# Side-chain swaps in a nanobody against a LexA DNA-binding domain

The target is the LexA repressor DNA-binding domain-containing protein of Bacillus sp. FJAT-26390.

Target sequence: MDVIKRQDQILDFITSFISSNQHPPTVQQITDAVGLQSKSTTHGHLVRLKEKGILDWDYGDARTLRLVEDQVSE

Starting nanobody, numbered sequentially along the chain: QVQLVESGGGLVRTGGSLRLSCAASGSLSRNKLWKWYRQAPGLQREWIATIVNGRYVLYASSVEGRFTGSRENEETVYLYLNNLEPEDTAVYYCEVKDYARQRSYWGQGTQVTVSS

All structures and binding effects described here, however plausible, were computed rather than measured.

1. The first mutant swapped G to S at position 54 and Y to L at position 59 in CDR2, and Y to F at position 99 in CDR3. It ranked better than the start and became the running best. S54 hydrogen-bonded to target D70, which glycine had only grazed. F99 gave up tyrosine's hydrogen bond to target D12 but lay against D12, T15 and S16. Position 59 remained at the fringe, near target I4. The new bonds to D70 may have helped, though no swap was tested alone.

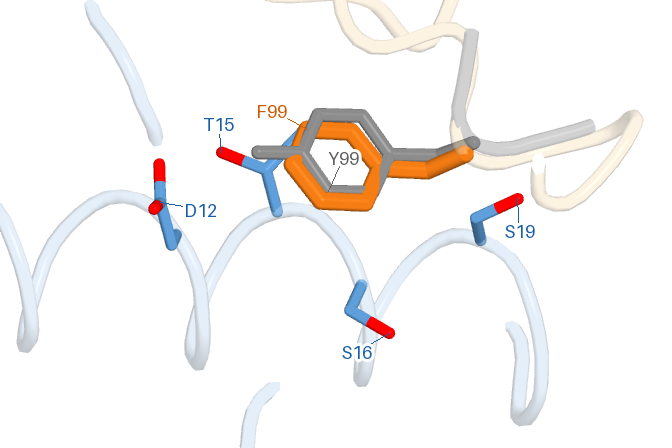
Y to F at position 99 beside target D12, T15, S16 and S19, with the old side chain gray, the new one orange and target residues blue. Each close-up shows one of several predicted models, with close polar atoms joined by dashes; the discussion ignores those that don't recur across predictions.

2. Swapping N to Y at position 31 in CDR1 and V to L at position 52 in CDR2 was predicted to strengthen binding, and both were carried forward. Asparagine had touched only target S19, whereas the tyrosine also covered I18 and hydrogen-bonded to Q22. Leucine kept valine's contact with target I54 and reached L67. Both larger side chains thus found more nonpolar surface, a likely source of the gain. Binder R30 also formed a salt bridge with target E69.

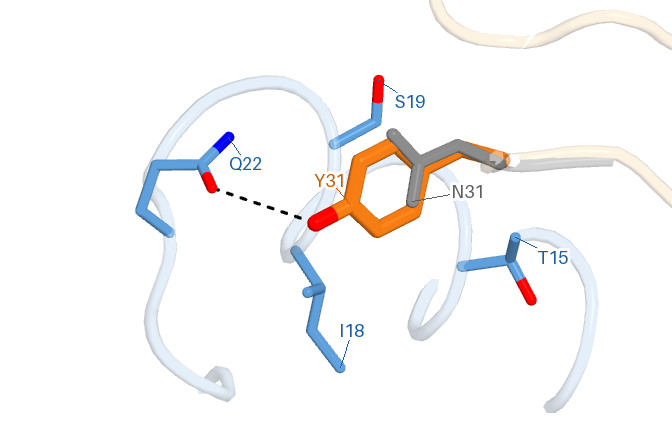
N to Y at position 31, with target T15, I18, S19 and Q22.

3. A single swap, F to Q at position 99, ranked worse than the running best. Glutamine hydrogen-bonded to target T15 and the backbone of D12, yet these bonds apparently did not make up for losing the ring. A flat, nonpolar face may suit this stretch of helix better than a flexible amide, which must shed water to bind.

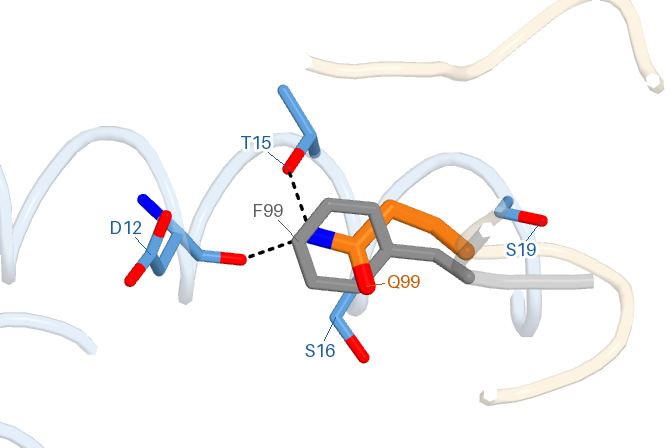
F to Q at position 99, with target D12, T15, S16 and S19.

4. Changing K to Y at position 97 in CDR3 was expected to hurt badly. Lysine had formed a salt bridge with target D12, while tyrosine made no lasting contact. Binder A100 also lost its backbone hydrogen bond to target S19. The acidic D12 seemed to need a positive partner here.

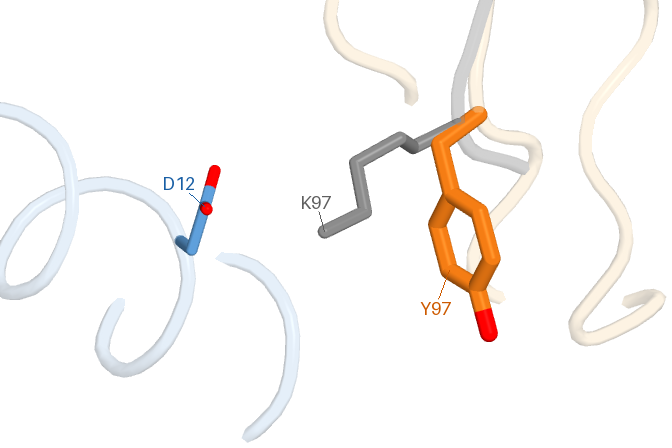
K to Y at position 97, with target D12.

5. This mutant combined K to Y at position 35, S to N at position 54 and L to M at position 58. It ranked far worse. Salt bridges from K35 in CDR1 to target D8 and D12 gave way to a hydrogen bond with D12, and N54 let go of target D70. In CDR2, M58 lost leucine's contacts with target Q7, L49 and I54, and the whole binder shifted. Leaving the acidic patch without K35 was a plausible cause, but the losses could not be separated.

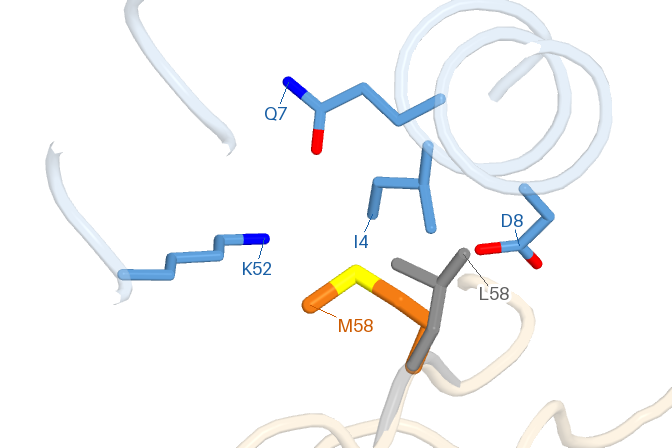
L to M at position 58, with target I4, Q7, D8 and K52 and the old binder laid onto the new pose.

6. Three CDR2 swaps, N to V at position 53, L to M at position 58 and L to D at position 59, together were predicted to weaken binding. Valine rested against target E69 but could not replace asparagine's hydrogen bond to the backbone of V68. Methionine this time kept most of leucine's contacts, and D59 stayed peripheral. Elsewhere, binder K32 replaced R30 as the partner of target E69, and binder Y31 left target I18 and S19.

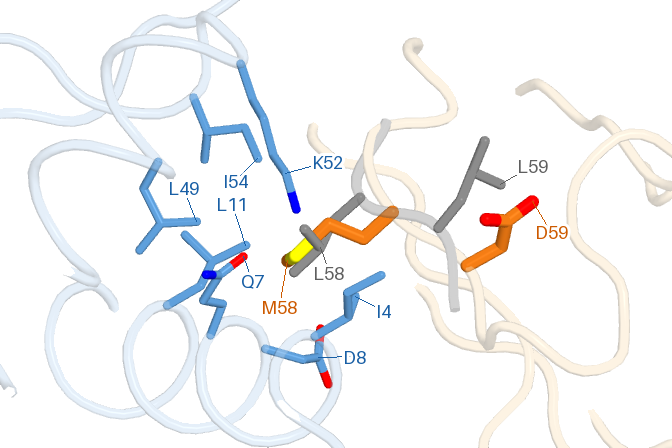
L to M at position 58 and L to D at position 59, with target I4, Q7, D8, L11, L49, K52 and I54.

7. With L to N at position 33 in CDR1 and S to L at position 54, the design ranked worse. L33 had lain across target L11, D12 and T15, whereas asparagine offered only a hydrogen bond to D12. L54 kept the backbone bond to target D70 but lacked serine's hydroxyl. Each swap may have been a mismatch, one putting a polar group by nonpolar surface and the other a hydrocarbon by a charge.

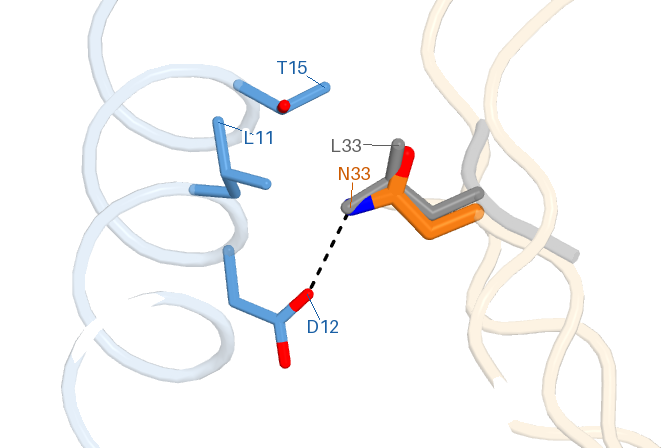
L to N at position 33, with target L11, D12 and T15.

8. The swap of K to R at position 97 left the ranking about the same, and lysine was retained. Arginine preserved the salt bridge to target D12. Set beside the tyrosine of mutant 4, this suggested that positive charge mattered more than the shape of the group carrying it.

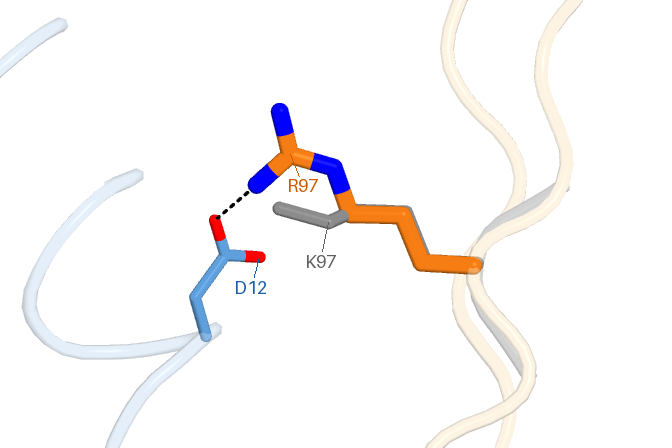
K to R at position 97, with target D12.

9. Next came Y to I at position 31, L to I at position 33 and A to V at position 100, a combination expected to hurt. I31 touched target S19 but no longer I18 or Q22, and I33 kept only target T15. In CDR3, V100 lost the backbone hydrogen bond that alanine had made to target S19. All three new side chains branch close to the backbone, which may have fitted poorly along the target helix.

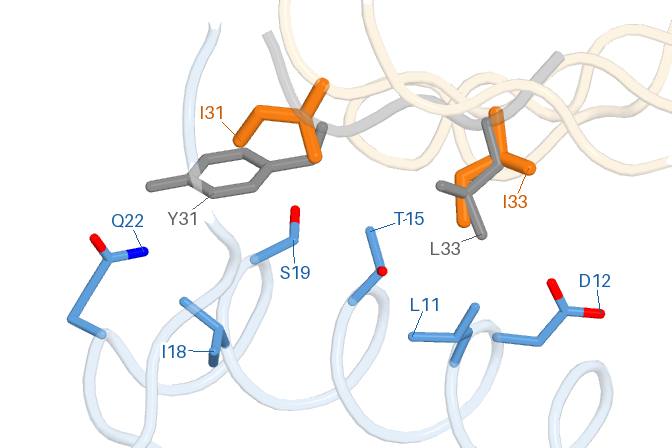
Y to I at position 31 and L to I at position 33, with target L11, D12, T15, I18, S19 and Q22.

10. Swapping L to W at position 33 and T to M at position 50 in CDR2 was predicted to weaken binding greatly. L33 had covered target L11, D12 and T15, and T50 had hydrogen-bonded to target D8. The mutant could not be placed reliably on the target, so its contacts were unknown. Crowding by the larger side chains and loss of the threonine hydroxyl were both possible explanations.

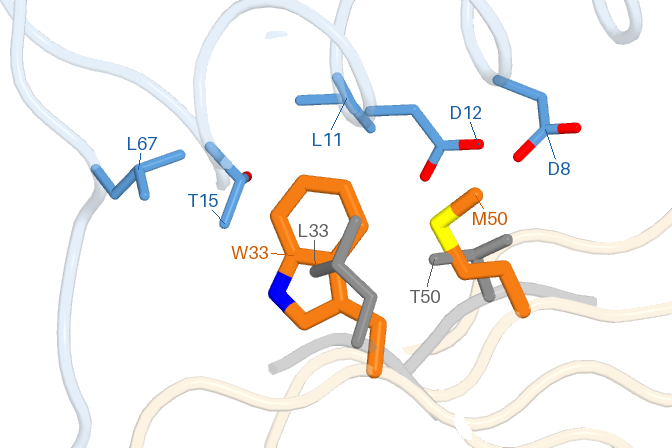
L to W at position 33 and T to M at position 50, with target D8, L11, D12, T15 and L67.

11. The mutant carrying Y to F at position 31 and L to F at position 58 ranked far worse. F31 still covered target I18 and S19, losing only the hydrogen bond to Q22. F58 kept all of leucine's neighbors and added target L11, while binder W47 lost touch with target K5. These small changes did not explain so large a drop, though the rigid ring at 58 may have strained the fit.

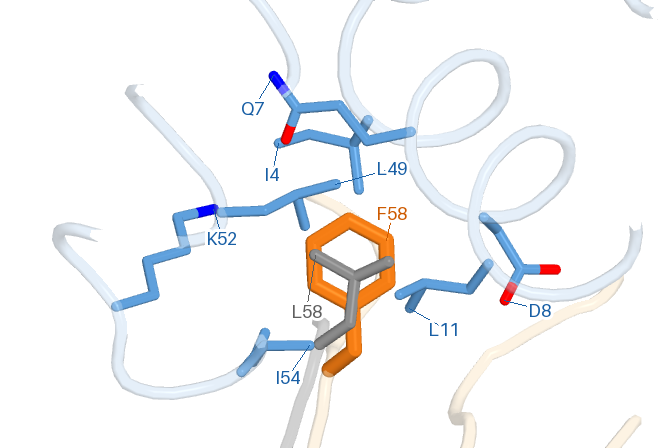
L to F at position 58, with target I4, Q7, D8, L11, L49, K52 and I54.

12. On its own, Y to A at position 31 was expected to hurt. Alanine only brushed target S19 and reached neither I18 nor Q22, and binder A100 lost its bond to S19. This mutant isolated the value of the tyrosine side chain, which probably helped hold this edge of the interface together.

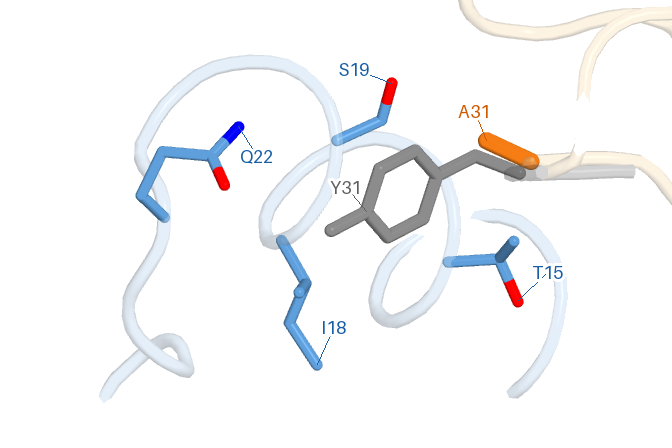
Y to A at position 31, with target T15, I18, S19 and Q22.

13. Reverting L to V at position 52 while swapping L to G at position 58 ranked worse. Valine no longer reached target L67. Glycine, having no side chain, vacated the site that L58 had filled among target I4, Q7, D8, L49, K52 and I54. Less buried nonpolar surface was the likely cost, although the drop was smaller than for the mutant containing F58.

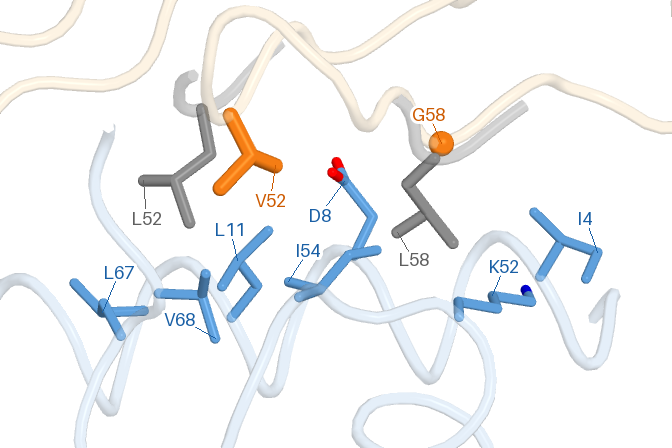
L to G at position 58 and L to V at position 52, with target I4, D8, L11, K52, I54, L67 and V68.

14. A lone CDR2 swap, Y to N at position 56, was predicted to strengthen binding and gave a new running best. Tyrosine had leaned against target K52 and G53. Asparagine stayed against G53 and hydrogen-bonded to its backbone, suggesting that a small amide suited this exposed loop better than a bulky ring. The hydrogen bond from binder Y31 to target Q22 disappeared, so it was apparently dispensable.

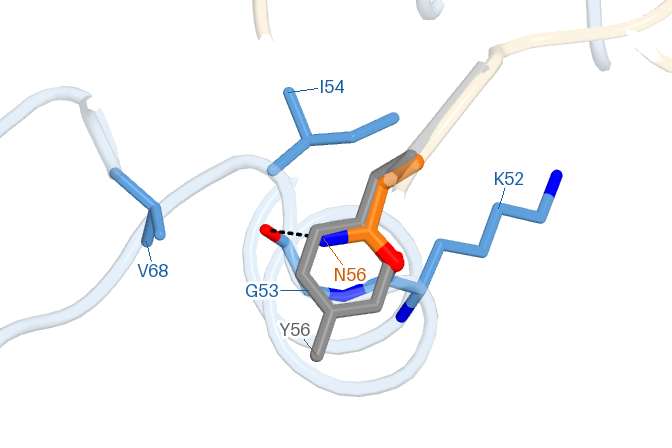
Y to N at position 56, with target K52, G53, I54 and V68.

15. Together, L to I at position 33, L to P at position 58 and L to M at position 59 ranked far worse than the new running best. I33 kept leucine's contacts this time, and M59 remained marginal. P58, however, touched only target I54, and binder N56 moved its hydrogen bond from the backbone of target G53 to that of K52. Proline was the likeliest cause, since it left most of the site empty and can distort a strand.

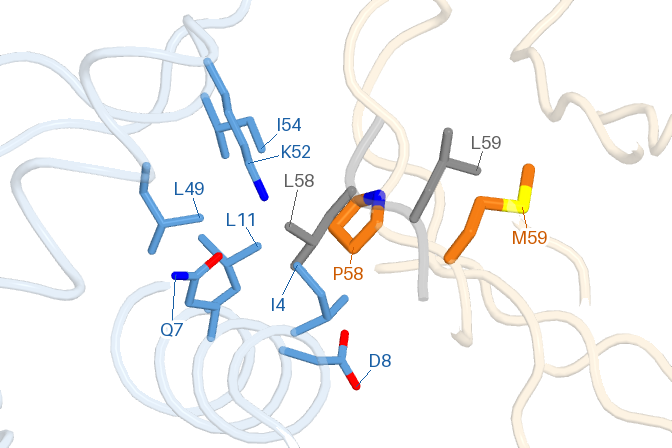
L to P at position 58 and L to M at position 59, with target I4, Q7, D8, L11, L49, K52 and I54.

16. The swaps Y to V at position 31, K to S at position 32 and R to K at position 55 were expected to hurt. Valine kept target S19 but fell short of I18, and binder A100 again lost its bond to S19. Binder K32 and R55 had scarcely met the target, and their replacements added nothing. The resemblance to mutant 12 pointed to the missing ring at 31.

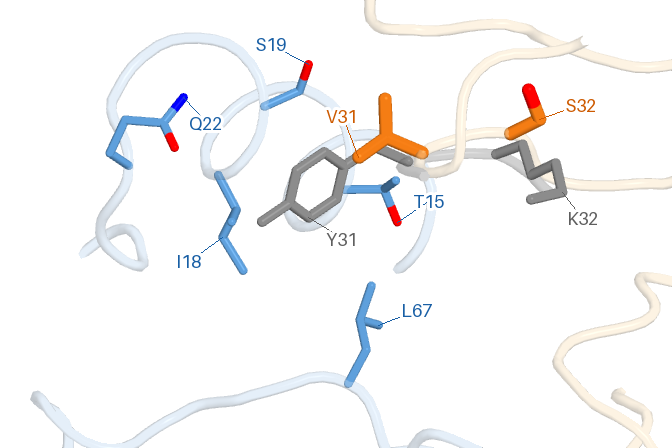
Y to V at position 31 and K to S at position 32, with target T15, I18, S19, Q22 and L67.

The best design overall was mutant 14, which ranked far better than the start and had a confidently predicted interface. It carried Y31, L52, S54, N56, L59 and F99 as its changes.

Final sequence: QVQLVESGGGLVRTGGSLRLSCAASGSLSRYKLWKWYRQAPGLQREWIATILNSRNVLLASSVEGRFTGSRENEETVYLYLNNLEPEDTAVYYCEVKDFARQRSYWGQGTQVTVSS

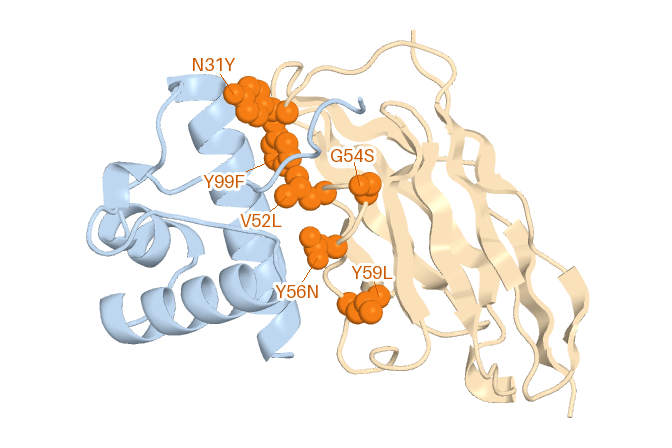
The final complex, with the target pale blue, the binder pale orange and side chains that differ from the start as orange spheres.

Against this target, the predictions favor positive charge facing D8 and D12. Binder K97 supplied it, with arginine an equal substitute, as did K35, while binder T50 added a hydrogen bond to D8.

Around that acidic patch, they favor closely fitting nonpolar side chains: binder L33 over target L11 and T15, L58 among target I4, L49 and I54, L52 against target L67, and framework W47 beside target I4 and K5. Farther along the helix, they favor rings, with binder F99 over target T15 and S16 and Y31 over target I18 and S19.

At the target's loops, they favor small polar groups. Binder N56 and N53 bonded to the backbone at target G53 and V68, and binder S54 to target D70, supported by salt bridges from binder R30 and R71 to target E69 and D70.

The clearest things to avoid, each predicted to weaken binding on its own, are tyrosine in place of the charge at binder position 97, glutamine at 99 and alanine at 31. Replacing K35, L33 or L58, or enlarging T50, also looks unfavorable, though those swaps were tested only in combination.